The binder covered a patch of a Pseudomonadota NIPSNAP protein comprising one face of a helix, the following loop and neighbouring strands, where charged and hydrophobic side chains lay close together. The binder was a 113-residue nanobody. All structures and outcomes here were computed, and none was measured in an assay.

Target: MYVERCTYHCLPDRLPALLDRFRNDTLRLFEKHDFRPLGFFVTEFGQNRPELVYLLAWDSLDQRMAAWQAFRADPEWTVARKKSEEDGFLVDAMSNDILIPTDFSPIR

Starting nanobody: QVQLVESGGGLVQPGRSLRLSCAASGYPFVILRMAWYRQAPGKQRELVASILISGITNYADSVKGRFTISRDNGKNTVYLQMNSLKPEDTAVYYCNVGRDRYWGQGTQVTVSS

Structure prediction before any mutation:
């Protein structure tokens, strides 16, 4: 199993709008495209606030590639992204790290 | 092992109410969507209602205004409050997680005089 750590560094005051896009659109599209989230977090303390972090589980990197390609190509996503950014961009940086669980991790 | 355990079915008179429950266990991921489907004898299984973890719901037209889906995210449990029951609501009701992947055994709901 692979774990993808997705980090969105939000522009000032834009975290509520990013969370609203997740609530209204992104979570449904994750379900539609067979994404497997492990959790969704906001950074309470840290240099990069405001920030959304979430973890996704994958069986393979090929599965990951196919799922993200389908998500990005979905017209419902294109509409949702455009609408969420009508008043400006939500994030100024994002990162995606691929992690491998340790043998002592309950998630493996 | 993912397990879905439904409860709350039974025999009731038209116009009465039932509340179905389904507890999910053994699912290692966030359960983004939980749903109720039903299947009447000789008919295809159909969606009754679904609810996302965000609280957004969807209902079949035949049950809008009468049925309410809800969920307790801390317990991974979905509920279906069924009011103003009609004979045409008679079916086996199935709990669903993971789109078409995981199904409960079903609970019988019979609405009859």
């Amino acid at each position: 199993m692979y774990v993808e750590r997705c980090t969105y560094h939000c522009l000032p005051d834009r975290l509520p709008a990013l969370l609203d896009r997740f609530r209204n659109d992104t979570l449904r599209l994750f379900e539609k495209h067979d994404f497997r989230p492990l959790g969704f977090f906001v950074t309470e303390f840290g240099q990069n606030r405001p920030e959304l972090v979430y973890l996704l589980a994958w069986d393979s990197l090929d599965q990951r590639m196919a799922a993200w390609q389908a998500f990005r190509a979905d017209p419902e996503w294109t509409v949702a992204r455009k609408k969420s950014e009508e008043d400006g961009f939500l994030v100024d940086a994002m990162s995606n790290d691929i992690l491998i669980p340790t043998d002592f991790s309950p998630i493996r | 092992q993912v397990q879905l355990v439904e409860s709350g079915g039974g025999l009731v008179q038209p116009g009465r109410s039932l509340r179905l429950s389904c507890a999910a266990s053994g699912y290692p991921f966030v359960i983004l969507r939980m749903a109720w489907y039903r299947q009447a004898p000789g008919k295809q299984r159909e969606l009754v209602a679904s609810i996302l973890i965000s609280g957004i719901t969807n209902y079949a037209d035949s049950v809008k205004g009468r049925f309410t889906i809800s969920r307790d995210n801390g317990k991974n449990t979905v509920y279906l409050q069924m009011n103003s029951l009609k004979p045409e609501d008679t079916a086996v009701y199935y709990c669903n997680v993971g789109r078409d992947r995981y199904w409960g055994q079903g609970t019988q709901v019979t609405v009859s005089s």

Numbering runs sequentially along each chain, not by an antibody scheme. Each candidate was compared with the parent sequence, the best design up to that point. Edits always refer to the binder.

## Candidate 1

In p.Phe29Glu/p.Val30Tyr/p.Arg101Trp, two CDR1 contacts changed: Phe29 had rested against target Arg36, Leu38 and Ala57, and Val30 against Pro37 and Leu38, with a backbone hydrogen bond to Pro37. Arg101 in CDR3 had grazed target Asp34. The set was predicted to be strongly deleterious, giving no reliable complex. A charge on the partly hydrophobic patch, or crowding by tyrosine, may have been responsible.

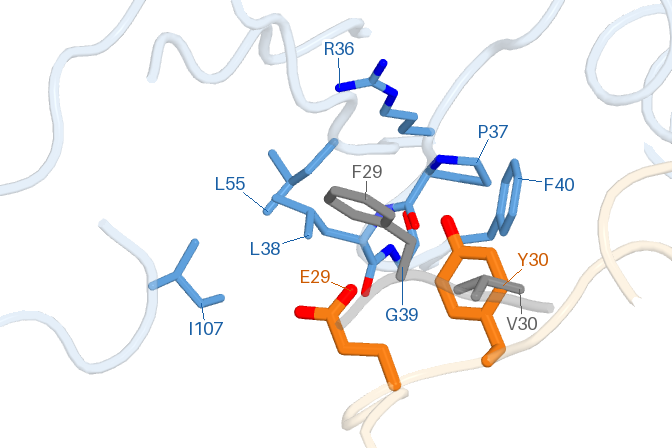
Edits p.Phe29Glu/p.Val30Tyr beside target Arg36, Pro37 and Leu38, with old side chains gray, new ones orange and target residues blue. The close-ups each come from a single predicted structure, whose polar contacts are dashed; some don't hold up in repeat predictions, and the text doesn't count them.

## Candidate 2

The edits p.Leu32Met/p.Arg33Lys/p.Arg99Glu surrounded target Glu31. Binder Leu32 had contacted it along with Leu27, Phe30 and Pro37, Arg33 had leaned on it, and Arg99 had formed a salt bridge with it and a hydrogen bond to the target's Lys32 backbone. The predicted effect was severely deleterious, and placement became uncertain. Reversing the charge beside Glu31 plausibly turned attraction into repulsion.

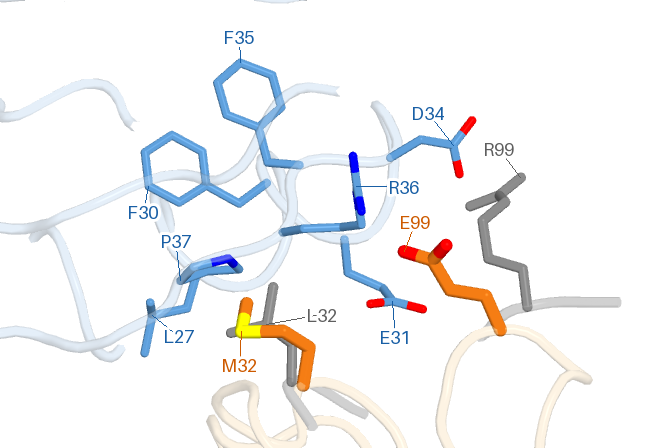
Edits p.Leu32Met/p.Arg99Glu near target Leu27, Glu31 and Pro37.

## Candidate 3

With p.Phe29Trp/p.Val30Ile/p.Ile56Asn, both CDR1 residues on the target's Leu38 patch grew, and CDR2 lost the isoleucine lying against target Asn24. This combination was predicted to be essentially neutral and was not retained. Ile30 kept the backbone bond and additionally reached target Gly39 and Phe40, while Trp29 lost Leu38 and Asn56 made only glancing contact. Gains and losses may have cancelled.

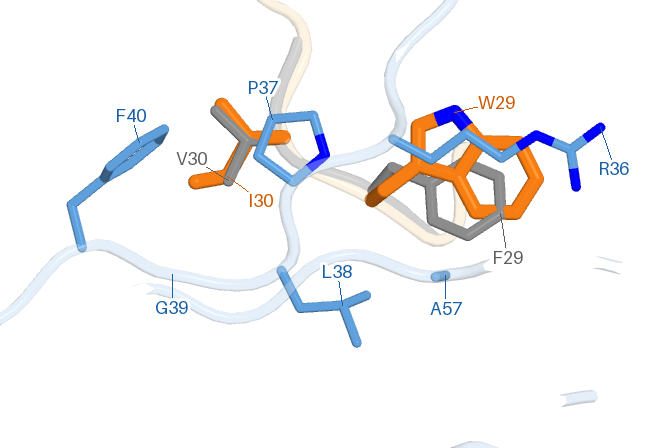
Edits p.Val30Ile/p.Phe29Trp along target Arg36 to Phe40 and Ala57.

## Candidate 4

Candidate p.Ile53Arg/p.Ser54Ile/p.Arg99Leu replaced a CDR2 isoleucine that brushed target Leu27, a serine hydrogen-bonded to the target's Arg23 backbone, and the arginine paired with target Glu31. It was predicted to be highly deleterious. No dependable binding geometry emerged, perhaps because two polar anchors had become hydrocarbon side chains.

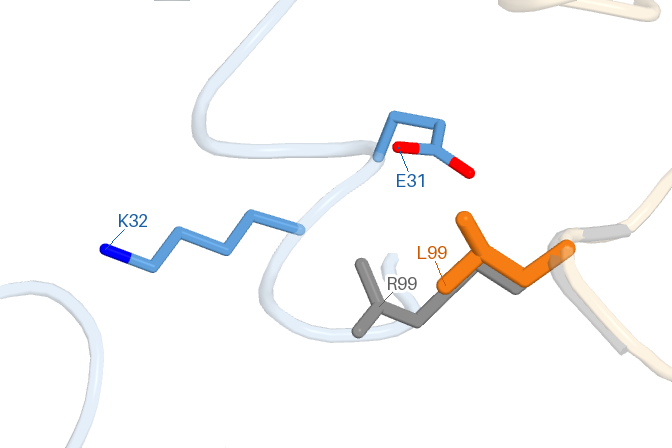
Edit p.Arg99Leu beside target Glu31 and Lys32.

## Candidate 5

Before p.Pro28Ser/p.Arg33Gln/p.Ser54Gly, Pro28 had skimmed target Leu38, Arg33 had met Glu31, and Ser54 had bonded to Arg23. A strongly deleterious effect was predicted, with no settled complex. Glycine lacked the serine hydroxyl, and losing proline could have loosened CDR1.

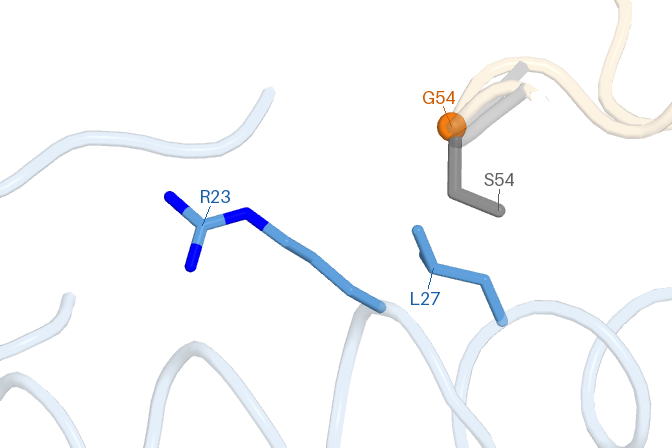
Edit p.Ser54Gly near target Arg23 and Leu27.

## Candidate 6

The set p.Pro28Phe/p.Leu32Pro/p.Arg101Glu altered light contacts with target Leu38 and Asp34, plus the leucine seated between the target's helix and Pro37. These edits were predicted to be markedly deleterious, and the nanobody could not be placed reliably. Proline at 32 may have distorted the backbone and left that hydrophobic site underfilled.

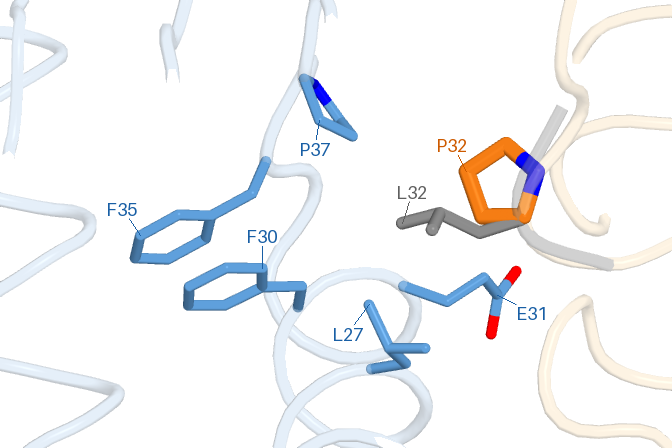
Edit p.Leu32Pro among target Leu27, Phe30, Glu31 and Pro37.

## Candidate 7

Both arginines contacting target Glu31 were exchanged in p.Arg33Tyr/p.Arg99Val. The pair was predicted to be severely deleterious, yielding no trustworthy arrangement. Removing both positive charges, and with them the salt bridge, was a likely cause.

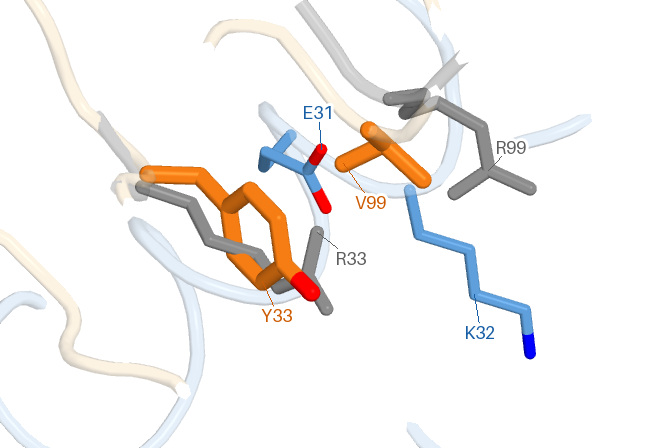
Edits p.Arg99Val/p.Arg33Tyr beside target Glu31 and Lys32.

## Candidate 8

In p.Phe29Trp/p.Leu32Ile/p.Gly98Arg, the residues against target Leu38 and Leu27 changed, as did a CDR3 glycine with no stable contact. The edits were predicted to be beneficial, and this became the parent sequence. Arg98 formed a salt bridge with target Asp34, Trp29 added target Met1, and Ile32 kept the leucine's partners, although binder Ile56 lost its packing against Asn24. The new charge pair probably helped, but it was not tested alone.

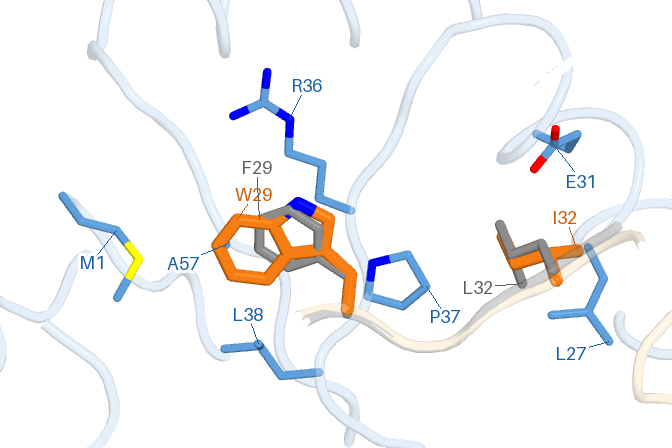
Edits p.Leu32Ile/p.Phe29Trp near target Met1, Leu27, Pro37 and Leu38.

## Candidate 9

Next, p.Val30Pro/p.Leu52Lys/p.Ile53Leu replaced the valine bonded to target Pro37 and two CDR2 residues lightly touching target Arg23, Arg28 and Leu27. The prediction was strongly deleterious, without a credible complex. Proline has no amide hydrogen to donate to a backbone bond, and lysine may have been repelled by the target's arginines.

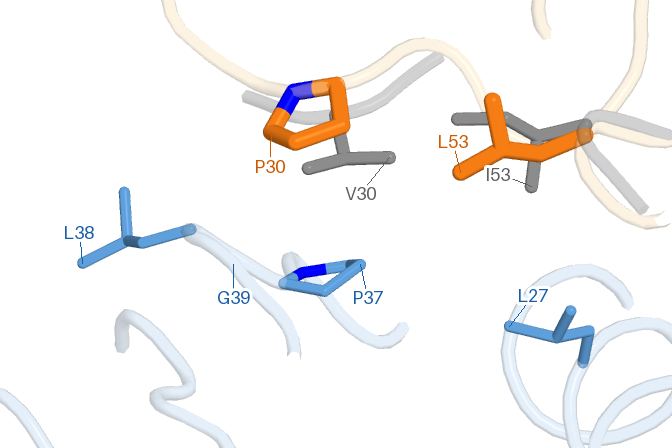
Edits p.Val30Pro/p.Ile53Leu near target Leu27, Pro37 and Leu38.

## Candidate 10

Candidate p.Trp29Phe/p.Val30Ile/p.Arg98Gly reverted the residues reaching target Met1 and Asp34 and enlarged the valine on Pro37. It was predicted to be deleterious. Ile30 again reached target Gly39 and Phe40, and binder Arg99 took over the Asp34 salt bridge, but the Met1 contact disappeared. These gains apparently did not compensate for losing Trp29 and Arg98 together.

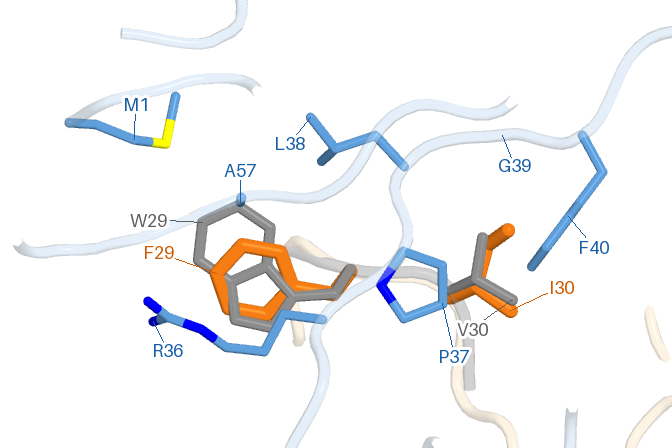
Edits p.Trp29Phe/p.Val30Ile near target Met1, Pro37, Leu38 and Phe40.

## Candidate 11

The pair p.Arg33Tyr/p.Arg101Lys changed one arginine lying against target Glu31 and another with no persistent contact. Predicted to be beneficial, it supplied the next parent sequence. Tyr33 still met Glu31 and Lys101 stayed free, so the contacts did not explain the gain. Unlike in candidate 7, the tyrosine was accompanied by Arg98 and Arg99, which may have provided enough positive charge.

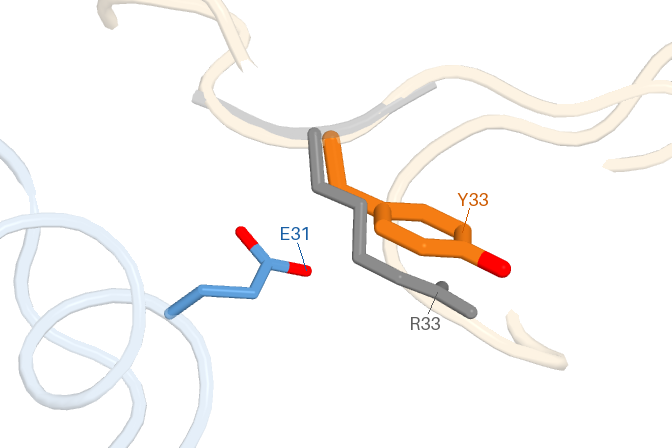
Edit p.Arg33Tyr against target Glu31.

## Candidate 12

Through p.Val30Leu/p.Ser54Leu, leucines replaced the residues hydrogen-bonded to target Pro37 and Arg23. The outcome was predicted to be highly deleterious, with placement unresolved. Leu54 lacked a hydroxyl, and Leu30 may have fitted less well than the β-branched valine or isoleucine.

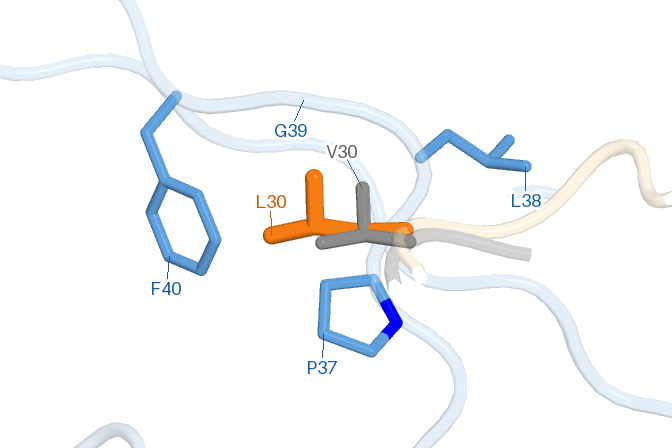
Edit p.Val30Leu beside target Pro37 to Phe40.

## Candidate 13

In p.Ile32Phe/p.Tyr33Phe/p.Ser54Glu, the outgoing residues had contacted the target's Leu27 site, Glu31 and Arg23, respectively. Together the edits were predicted to be strongly deleterious, and no convincing complex formed. Phenylalanine may have been too bulky at 32, while glutamate could not mimic serine's short hydrogen-bond donor.

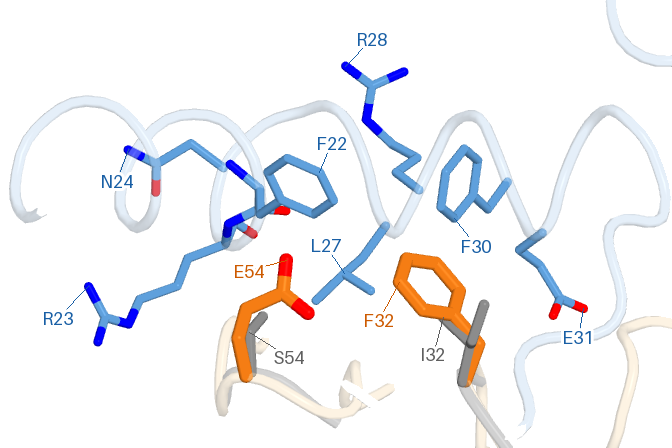
Edits p.Ile32Phe/p.Ser54Glu along target Arg23, Leu27, Phe30 and Glu31.

## Candidate 14

The edits p.Trp29Tyr/p.Leu52Ile/p.Lys101Arg replaced the ring on target Met1, Arg36, Leu38 and Ala57, a leucine against target Arg28, and a lysine without steady contact. A beneficial effect was predicted, and all three entered the parent sequence. Tyr29 kept every partner except Met1, Ile52 only grazed target Arg23, and Arg101 remained unengaged. Tyrosine may have suited the partly polar patch, but the contacts offered no clear explanation.

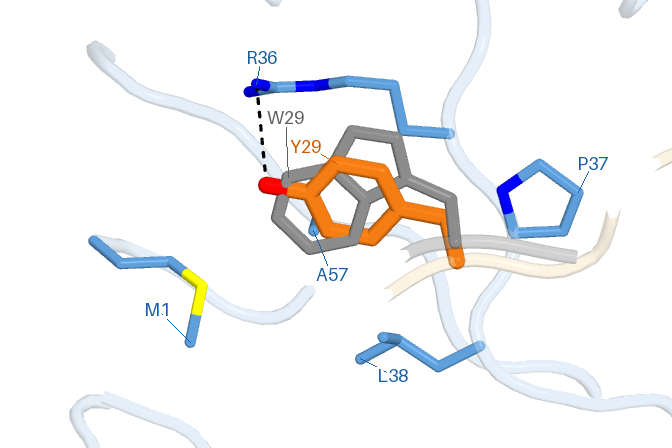
Edit p.Trp29Tyr near target Met1, Arg36, Leu38 and Ala57.

## Candidate 15

Before p.Ile32Val/p.Ile52Tyr/p.Arg99Asn, Ile32 had contacted target Leu27, Glu31 and Pro37, while Ile52 and Arg99 had only brushed Arg23 and Glu31. The set was predicted to be severely deleterious. Tyr52 gained target Arg28, but Val32 lost Glu31, and binder Arg98 lay close to the like-charged target Arg36. Thinner packing and repulsion could both have contributed.

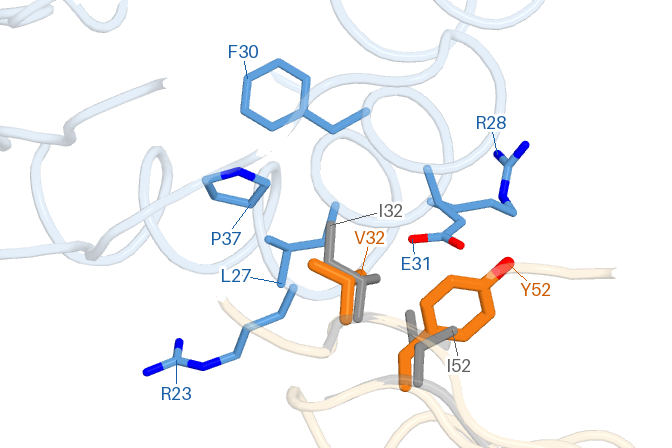
Edits p.Ile32Val/p.Ile52Tyr near target Leu27, Arg28, Glu31 and Pro37.

## Candidate 16

Two peripheral residues changed in p.Pro28Ala/p.Ile56Phe, the first having skimmed target Leu38 and the second Arg23 and Asn24. This candidate was predicted to be markedly deleterious. Ala28 kept its light contact and Phe56 packed more closely on both partners, so the contacts did not account for the loss. Proline may have been holding CDR1 in shape.

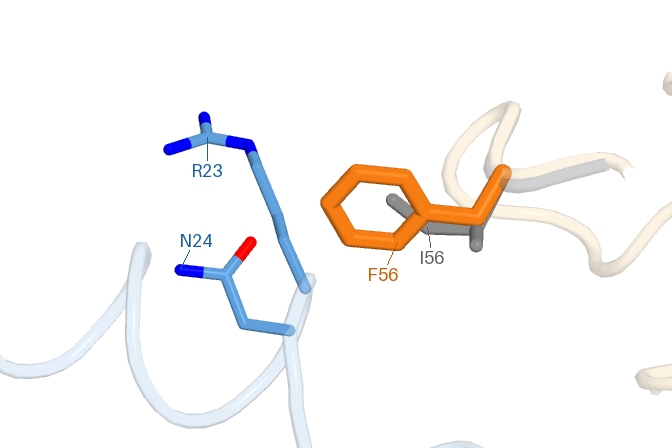
Edit p.Ile56Phe against target Arg23 and Asn24.

## Candidate 17

With p.Tyr29Phe/p.Tyr33Arg, the tyrosines on the target's Leu38 patch and Glu31 returned to their starting identities. The reversion was predicted to be deleterious. Both positions kept their partners and binder Val30 gained target Phe40, leaving the decline unexplained by contacts. At least one tyrosine evidently mattered.

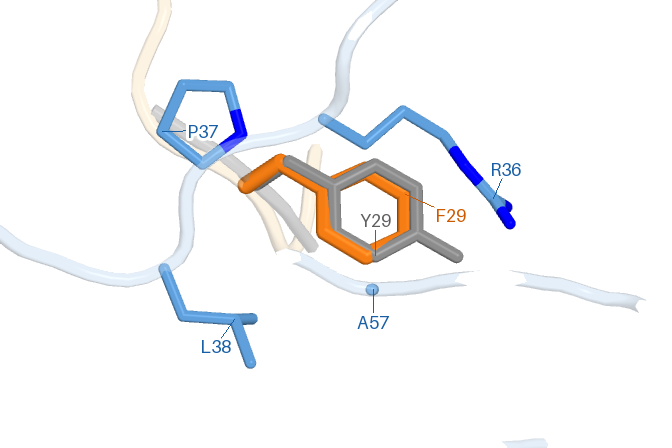
Edit p.Tyr29Phe near target Arg36, Leu38 and Ala57.

## Final design and target preferences

Candidate 14 was the best overall, carrying p.Phe29Tyr/p.Leu32Ile/p.Arg33Tyr/p.Leu52Ile/p.Gly98Arg. It was predicted to be strongly beneficial relative to the start, with a confidently modelled interface.

Final nanobody: QVQLVESGGGLVQPGRSLRLSCAASGYPYVIIYMAWYRQAPGKQRELVASIIISGITNYADSVKGRFTISRDNGKNTVYLQMNSLKPEDTAVYYCNVRRDRYWGQGTQVTVSS

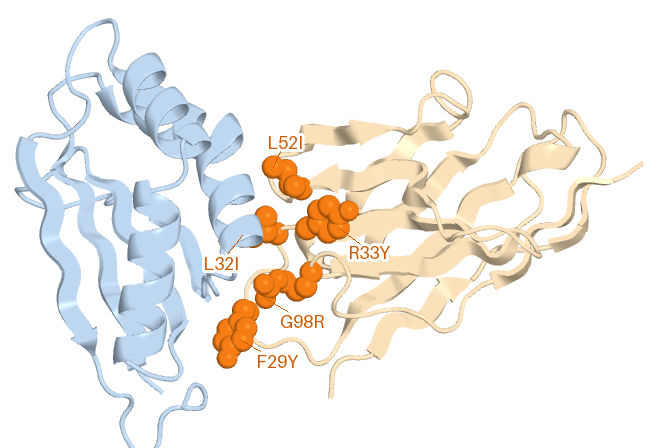
The whole final complex, with the target pale blue, the binder pale orange and side chains differing from the start as orange spheres.

Because edits always came in groups, preferences at single positions remained inferences. In CDR1, the predictions favored an aromatic residue at 29, tyrosine in the best design, against target Arg36, Leu38 and Ala57. Position 30 suited valine or isoleucine with a backbone bond to target Pro37. Position 32 suited isoleucine or leucine between target Leu27, Glu31 and Pro37, and Tyr33 fitted against Glu31 when the CDR3 arginines were present.

In CDR2, the predictions favored Ile53 against target Leu27 and a small hydroxyl side chain, Ser54, bonded to the target's Arg23 backbone. In CDR3, they favored positive charge facing the target's acidic residues, with Arg98 ultimately bridging both Glu31 and Asp34.

Every candidate that replaced binder Pro28, Ser54 or Arg99 was predicted to be strongly deleterious, as were those with proline or an aromatic ring at 30 or 32, or glutamate at 29. The predictions therefore favored avoiding those changes, and added contacts alone did not reliably signal a better design.